Researcher: The target is a putative chaperone from a viral metagenome.

Target sequence: MPRKNLYSSSATTEKQIARLTNINNQEFIKVETPYNKEFVNELKKSITSTKRAYVATDRYWLVAYDQLKFILHLCNERFSDVLLFGFPEEITGRDNCFGVLYLLPTAPLNVIKSAYRTLAAMYHPDNQQTGDSEKMIVLNQAYSQCVKYVESKTTDWSF

Starting minibinder sequence: DEEDDWDGDDAEERRRHLRRVVRLLRKVFPRFSPAQIKRMSLRTRLKYLIRAYRILKRRAAAGEPGAERAYEAAKLSVGRQKLEVAAQ

Backbone model:
Amino acid sequence: MPRKNLYSSSATTEKQIARLTNINNQEFIKVETPYNKEFVNELKKSITSTKRAYVATDRYWLVAYDQLKFILHLCNERFSDVLLFGFPEEITGRDNCFGVLYLLPTAPLNVIKSAYRTLAAMYHPDNQQTGDSEKMIVLNQAYSQCVKYVESKTTDWSF
Amino acid sequence: DEEDDWDGDDAEERRRHLRRVVRLLRKVFPRFSPAQIKRMSLRTRLKYLIRAYRILKRRAAAGEPGAERAYEAAKLSVGRQKLEVAAQ
Repeated sequence: MPRKNLYSSSATTEKQIARLTNINNQEFIKVETPYNKEFVNELKKSITSTKRAYVATDRYWLVAYDQLKFILHLCNERFSDVLLFGFPEEITGRDNCFGVLYLLPTAPLNVIKSAYRTLAAMYHPDNQQTGDSEKMIVLNQAYSQCVKYVESKTTDWSF
Repeated sequence: DEEDDWDGDDAEERRRHLRRVVRLLRKVFPRFSPAQIKRMSLRTRLKYLIRAYRILKRRAAAGEPGAERAYEAAKLSVGRQKLEVAAQ
């Protein structure tokens, strides 16, 4: 599948950037986006009203930190770029690690393993056409992070 | 129509939250009237909600009837109150 926003209403390449900020040491997420009706509708549908508030003066949402997986997914689905401020490195590196494998963060573990095997064969130093020991190192790190992310999906976050 | 997308239901949730807070704080601190609670700043309400939460946690641990439900309600109310403090 092509990248998200394949069917953008705008034919231009205008960037739509979401900015997520970790507030008060993992209590809240400040969510700053361009106006997007589908984003707001899905946010209101999926996040209970007790865990979200809109700050009209500065035009952003605050959401409870336990909504991080959802809000990150929604932002990646609706906007061309998502910038993360004040999050732990595990979070800020996650989209990069799936990107190294040419996958979305929603990829199931069996797809992650298959992508790894294919890329590892390509980057292996013995492959005279595409071998690359630096890319192999990056790939191994990304694979480890992707597996850790999938295994951590059962972690509860609560107030 | 467009403005409703950004904040249309937020005011109603703030009102619902205040009603829950008044009910909860009066159960734990019966000396407060609803008017007194409504006049409290967001931070003062948070202070009393945290105190109520701790009291209800002890009552739930002691097995008092109805205390577990009230403790869970207090936990949610503390979380919402913190959000409203951050959003002001």

Modeller: All structures and changes in binding here are predictions, not measurements.

Researcher: Would the binder mutation D10A likely compromise its hold on the target?

Modeller: Yes, it likely would. D10, in helix 1, only grazes target R52, A53 and Y54. Alanine makes no lasting contact, and binder R16 loses its hydrogen bond to target S49, so the cost may be indirect. The starting design remains the baseline.

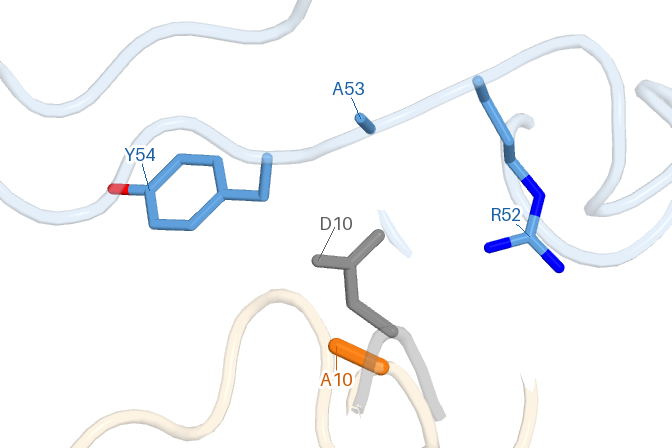
D10A beside target R52, A53 and Y54, with the old side chain gray, the new one orange and target residues blue. These views use one predicted model apiece and draw its polar contacts as dashes; some don't hold up in repeat predictions, and the text doesn't count them.

Researcher: Suppose D5S and R80E were present. Would this become a poorer binder?

Modeller: Yes, a far poorer one, with no reliable predicted pose. D5 has a backbone hydrogen bond with target K44, while R80, in helix 4, bonds to the backbone of target S49 and R52. Glutamate cannot donate such bonds, though either mutation could be responsible.

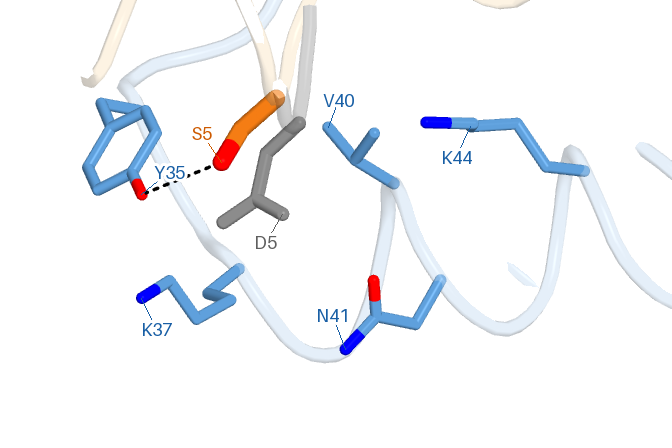
D5S near target Y35, V40 and K44.

Researcher: Would you keep an R14H variant or drop it?

Modeller: Either way; predicted binding hardly shifts. R14, in helix 1, only brushes target A53 and Y54, and histidine makes no steady contact, which suggests a peripheral position. The baseline keeps arginine.

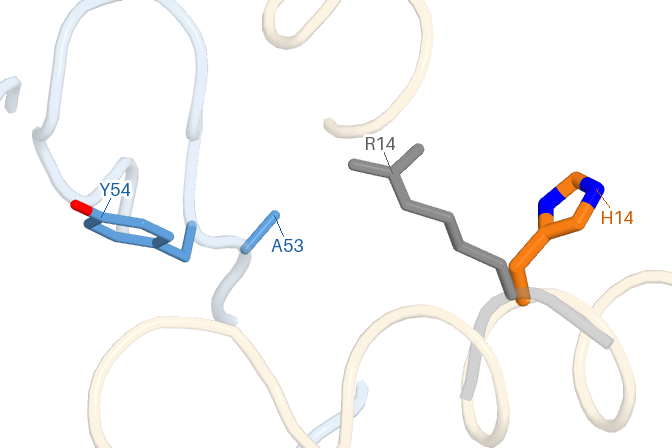
R14H beside target A53 and Y54.

Researcher: Is binding lost with R20A?

Modeller: Yes, predicted binding declines. Helix 1 gives up only a faint touch on target T50, and binder E2 even gains packing against target Y35. The contacts don't explain the decline.

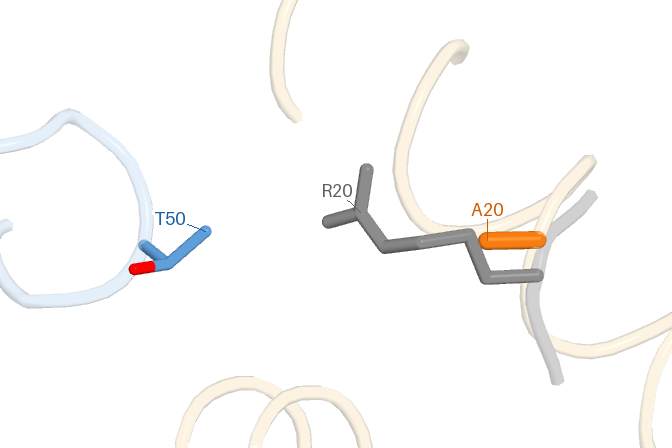
R20A near target T50.

Researcher: Does D10Y weaken or strengthen binding?

Modeller: It is predicted to weaken it greatly, leaving no convincing pose. A bulky ring may not fit beside target R52, A53 and Y54. Since alanine also does worse, aspartate's charge may matter too, perhaps by complementing target R52.

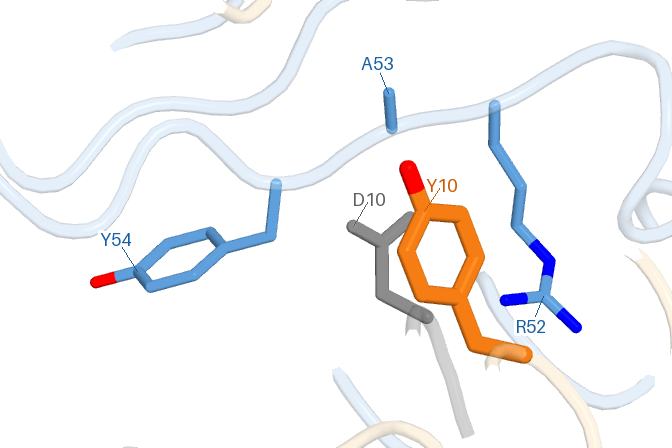
D10Y beside target R52, A53 and Y54.

Researcher: Would D5G with D9N likely compromise the hold?

Modeller: Yes, probably, and the binder's placement becomes uncertain. Asparagine lacks the charge behind D9's salt bridge to target R52, and glycine may loosen helix 1 where it bonds to target K44. This round cannot separate the two effects.

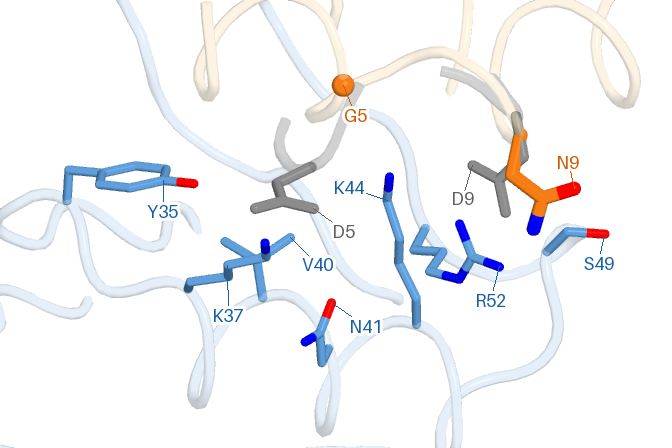
D5G and D9N near target K44, S49 and R52.

Researcher: Suppose K82I were present. Would the binder be poorer?

Modeller: Yes, much poorer in the prediction, without a dependable pose. K82, in helix 4, forms a salt bridge with target E27 and lies against target F28. Isoleucine offers hydrophobic surface but neither the charge nor the reach, which plausibly explains the loss.

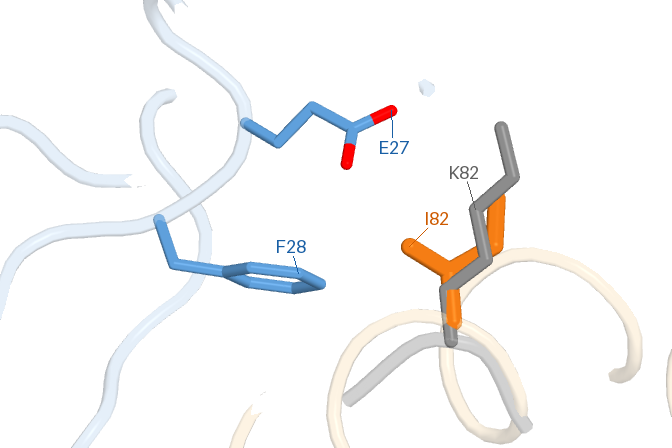
K82I laid onto the earlier design's pose, beside target E27 and F28.

Researcher: Would you keep W6L or drop it?

Modeller: Keep it; predicted binding improves, making this the new baseline. Leucine in helix 1 nestles against the same target residues as tryptophan: Y35, V40, Y54 and W61. Binder E2 also gains packing with target Y35 and a salt bridge to target R59. The smaller side chain may let the helix settle better on this largely aromatic patch.

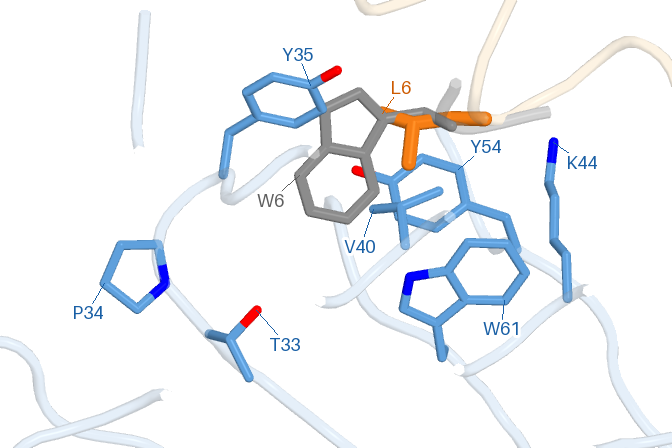
W6L among target Y35, V40, Y54 and W61.

Researcher: Is binding lost with E2H and A86L?

Modeller: No, a gain is predicted, and both join the baseline. Histidine gives up E2's contacts, and binder D10 loses packing against target A53 and Y54, while binder L6 gains a backbone hydrogen bond to target K44. In helix 4, leucine meets target F28 as alanine does and may cover the ring better, but neither mutation can be credited alone.

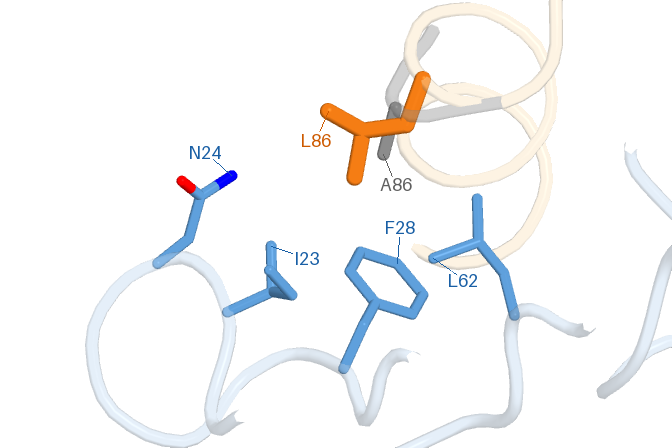
A86L near target I23, F28 and L62.

Researcher: Does E13G weaken or strengthen binding?

Modeller: It weakens predicted binding sharply, and no clear pose emerges. E13, in helix 1, rests against target S49 and T50 and hydrogen-bonds to the serine. Glycine removes that side chain and may also destabilize the helix.

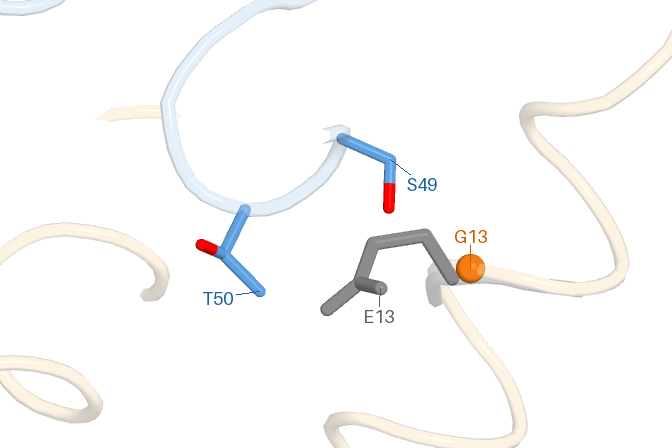
E13G beside target S49 and T50.

Researcher: Would L6Y with L83Q likely compromise the hold?

Modeller: Yes, likely severely, with no trustworthy pose. Tyrosine brings a rigid ring and a hydroxyl to L6's hydrophobic patch. Glutamine puts a polar amide where L83, in helix 4, lies against target F28, K51, R52 and A53. Either could spoil the packing.

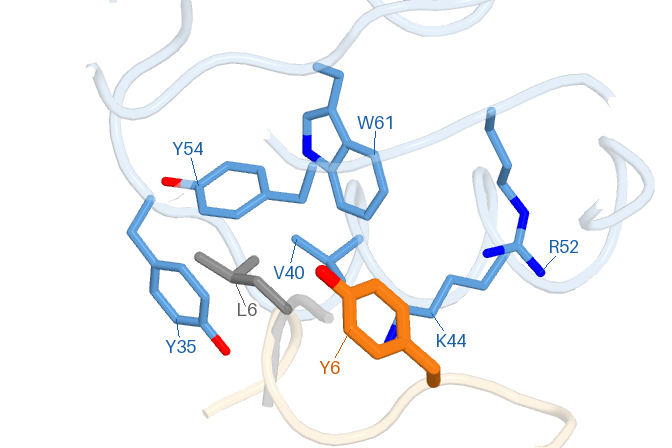
L6Y laid onto the earlier design's pose, among target Y35, V40, Y54 and W61.

Researcher: Suppose R80L were present. Would that make a poorer binder?

Modeller: Yes, a far poorer one is expected, with its placement unresolved. In this baseline, R80 leans on target T50 and hydrogen-bonds to the backbone of target S49, T50 and R52. Leucine's side chain cannot make those bonds, suggesting that packing alone is insufficient here.

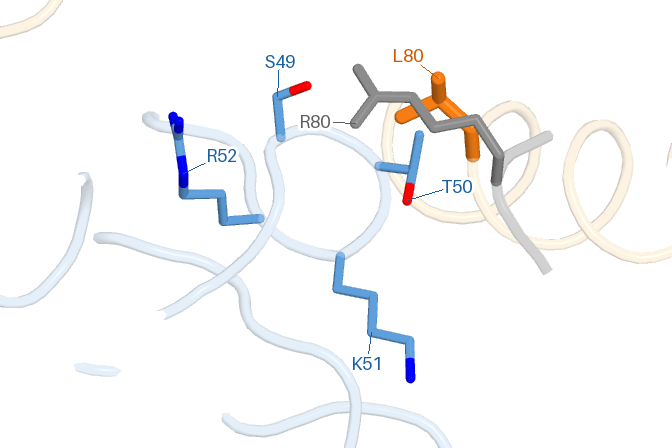
R80L beside target S49, T50, K51 and R52.

Researcher: Would you keep or drop a variant with R80H and A87V?

Modeller: Drop it; predicted binding suffers badly, and the pose is uncertain. Histidine is probably too short to reproduce arginine's bonds. A87, also in helix 4, only skims target A53, V55 and L62, and valine's own effect is unknown.

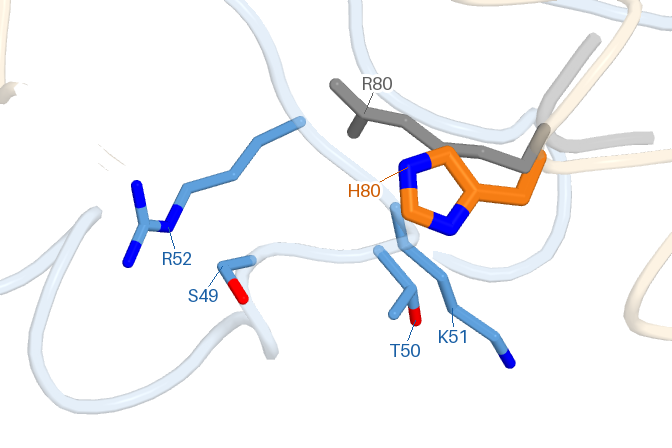
R80H beside target S49, T50, K51 and R52.

Researcher: Is binding lost with D5Y and R80Y?

Modeller: Yes, modelled binding declines, so the baseline stands. Binder Y5 reaches target Y35, V40, Y54 and W61 and bonds to the backbone of target N36, but binder L6 loses touch with target Y35 and V40. Binder Y80 still meets target T50, without arginine's backbone bonds. These losses apparently outweigh the gains, which include new polar contacts from binder H2, D4 and D7.

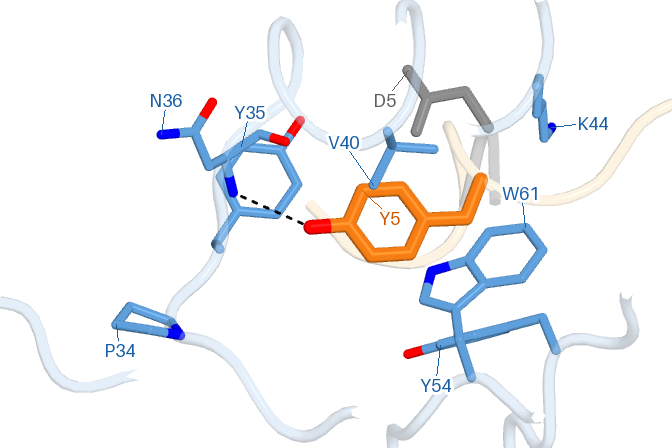
D5Y among target Y35, N36, V40, Y54 and W61.

Researcher: Does D7A weaken or strengthen binding?

Modeller: It strengthens predicted binding and enters the baseline. Position 7, in helix 1, touches target Y54 either way, but alanine favors a helix and avoids placing a charge against the ring. That may help seat other binder residues: D10 regains packing with target A53, E13 adds a hydrogen bond to target T50, and L76 now rests against that threonine.

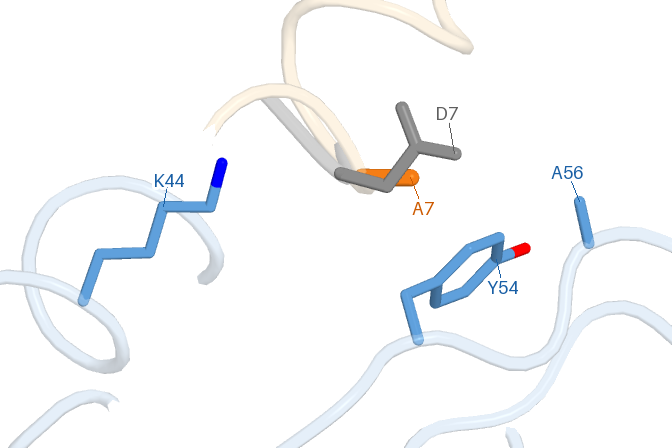
D7A near target K44, Y54 and A56.

Researcher: Would D9Y likely compromise the hold?

Modeller: Yes, likely by a wide margin, leaving no reliable pose. In this baseline, D9 forms salt bridges from helix 1 to target K44 and R52. A bulky, neutral tyrosine cannot replace them, which fits the earlier decline in the round containing D9N.

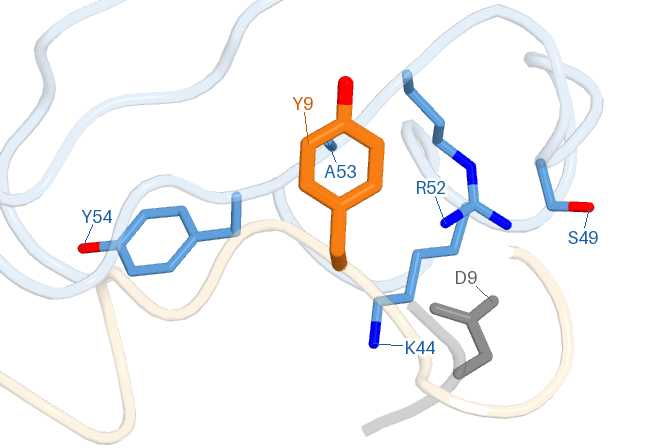
D9Y laid onto the earlier design's pose, near target K44 and R52.

Researcher: Suppose R20A and L83V were present. Would the binder be poorer?

Modeller: Yes, far poorer by prediction, with no settled placement. Valine may be too short to match L83's packing against target F28, K51 and R52. However, R20A, near target T50, is unfavorable by itself in the starting design, so valine cannot take all the blame.

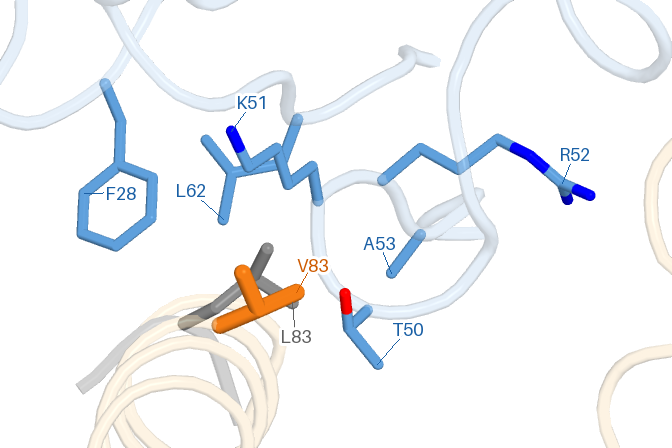
L83V among target F28, K51, R52 and A53.

Researcher: Would you keep L6V or drop it?

Modeller: Drop it; computed binding suffers greatly. Valine touches target K44, Y54 and W61 but no longer reaches Y35 or V40. Binder A7 loses its packing with target Y54, D9 its bridge to target K44, and E13 its bond to target T50, although binder L83 gains some packing. Leucine's length seems to span the patch and help position helix 1.

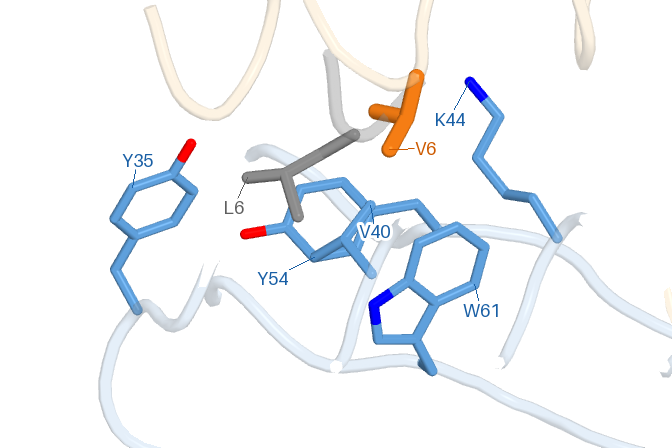
L6V among target Y35, V40, K44, Y54 and W61.

Researcher: Which design is best overall?

Modeller: The one carrying E2H, W6L, D7A and A86L. It is predicted to bind far better than the start, with a confidently modelled interface.

Final sequence: DHEDDLAGDDAEERRRHLRRVVRLLRKVFPRFSPAQIKRMSLRTRLKYLIRAYRILKRRAAAGEPGAERAYEAAKLSVGRQKLEVLAQ

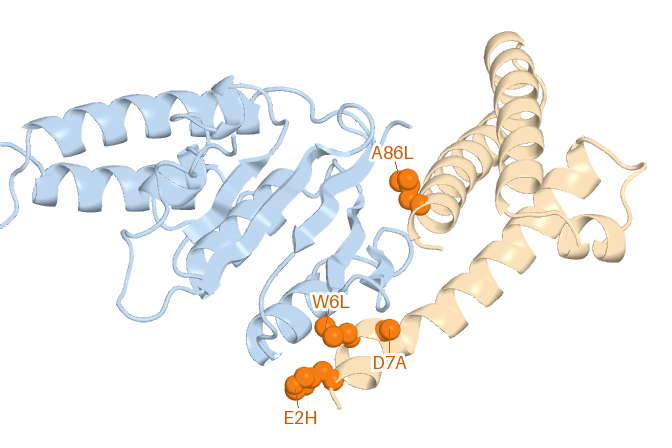
The final complex, with the target pale blue, the binder pale orange and side chains that differ from the start as orange spheres.

Researcher: What does this target want from a binder?

Modeller: The predictions favor hydrophobic contacts flanked by specific polar ones, mainly on helices 1 and 4. On helix 1, they favor leucine at 6 for target Y35, V40, Y54 and W61, alanine at 7 against target Y54, aspartate at 9 for target K44 and R52, and glutamate at 13 for target S49 and T50.

On helix 4, they favor arginine at 80 to bond with the target's backbone and lysine at 82 for target E27. Leucines at 83 and 86 suit target F28, though that evidence comes from paired mutations.

They argue against shortening binder L6 to valine, replacing the charged residues at 9, 13, 80 and 82, or treating D10 and R20 as free to change because their starting contacts look faint.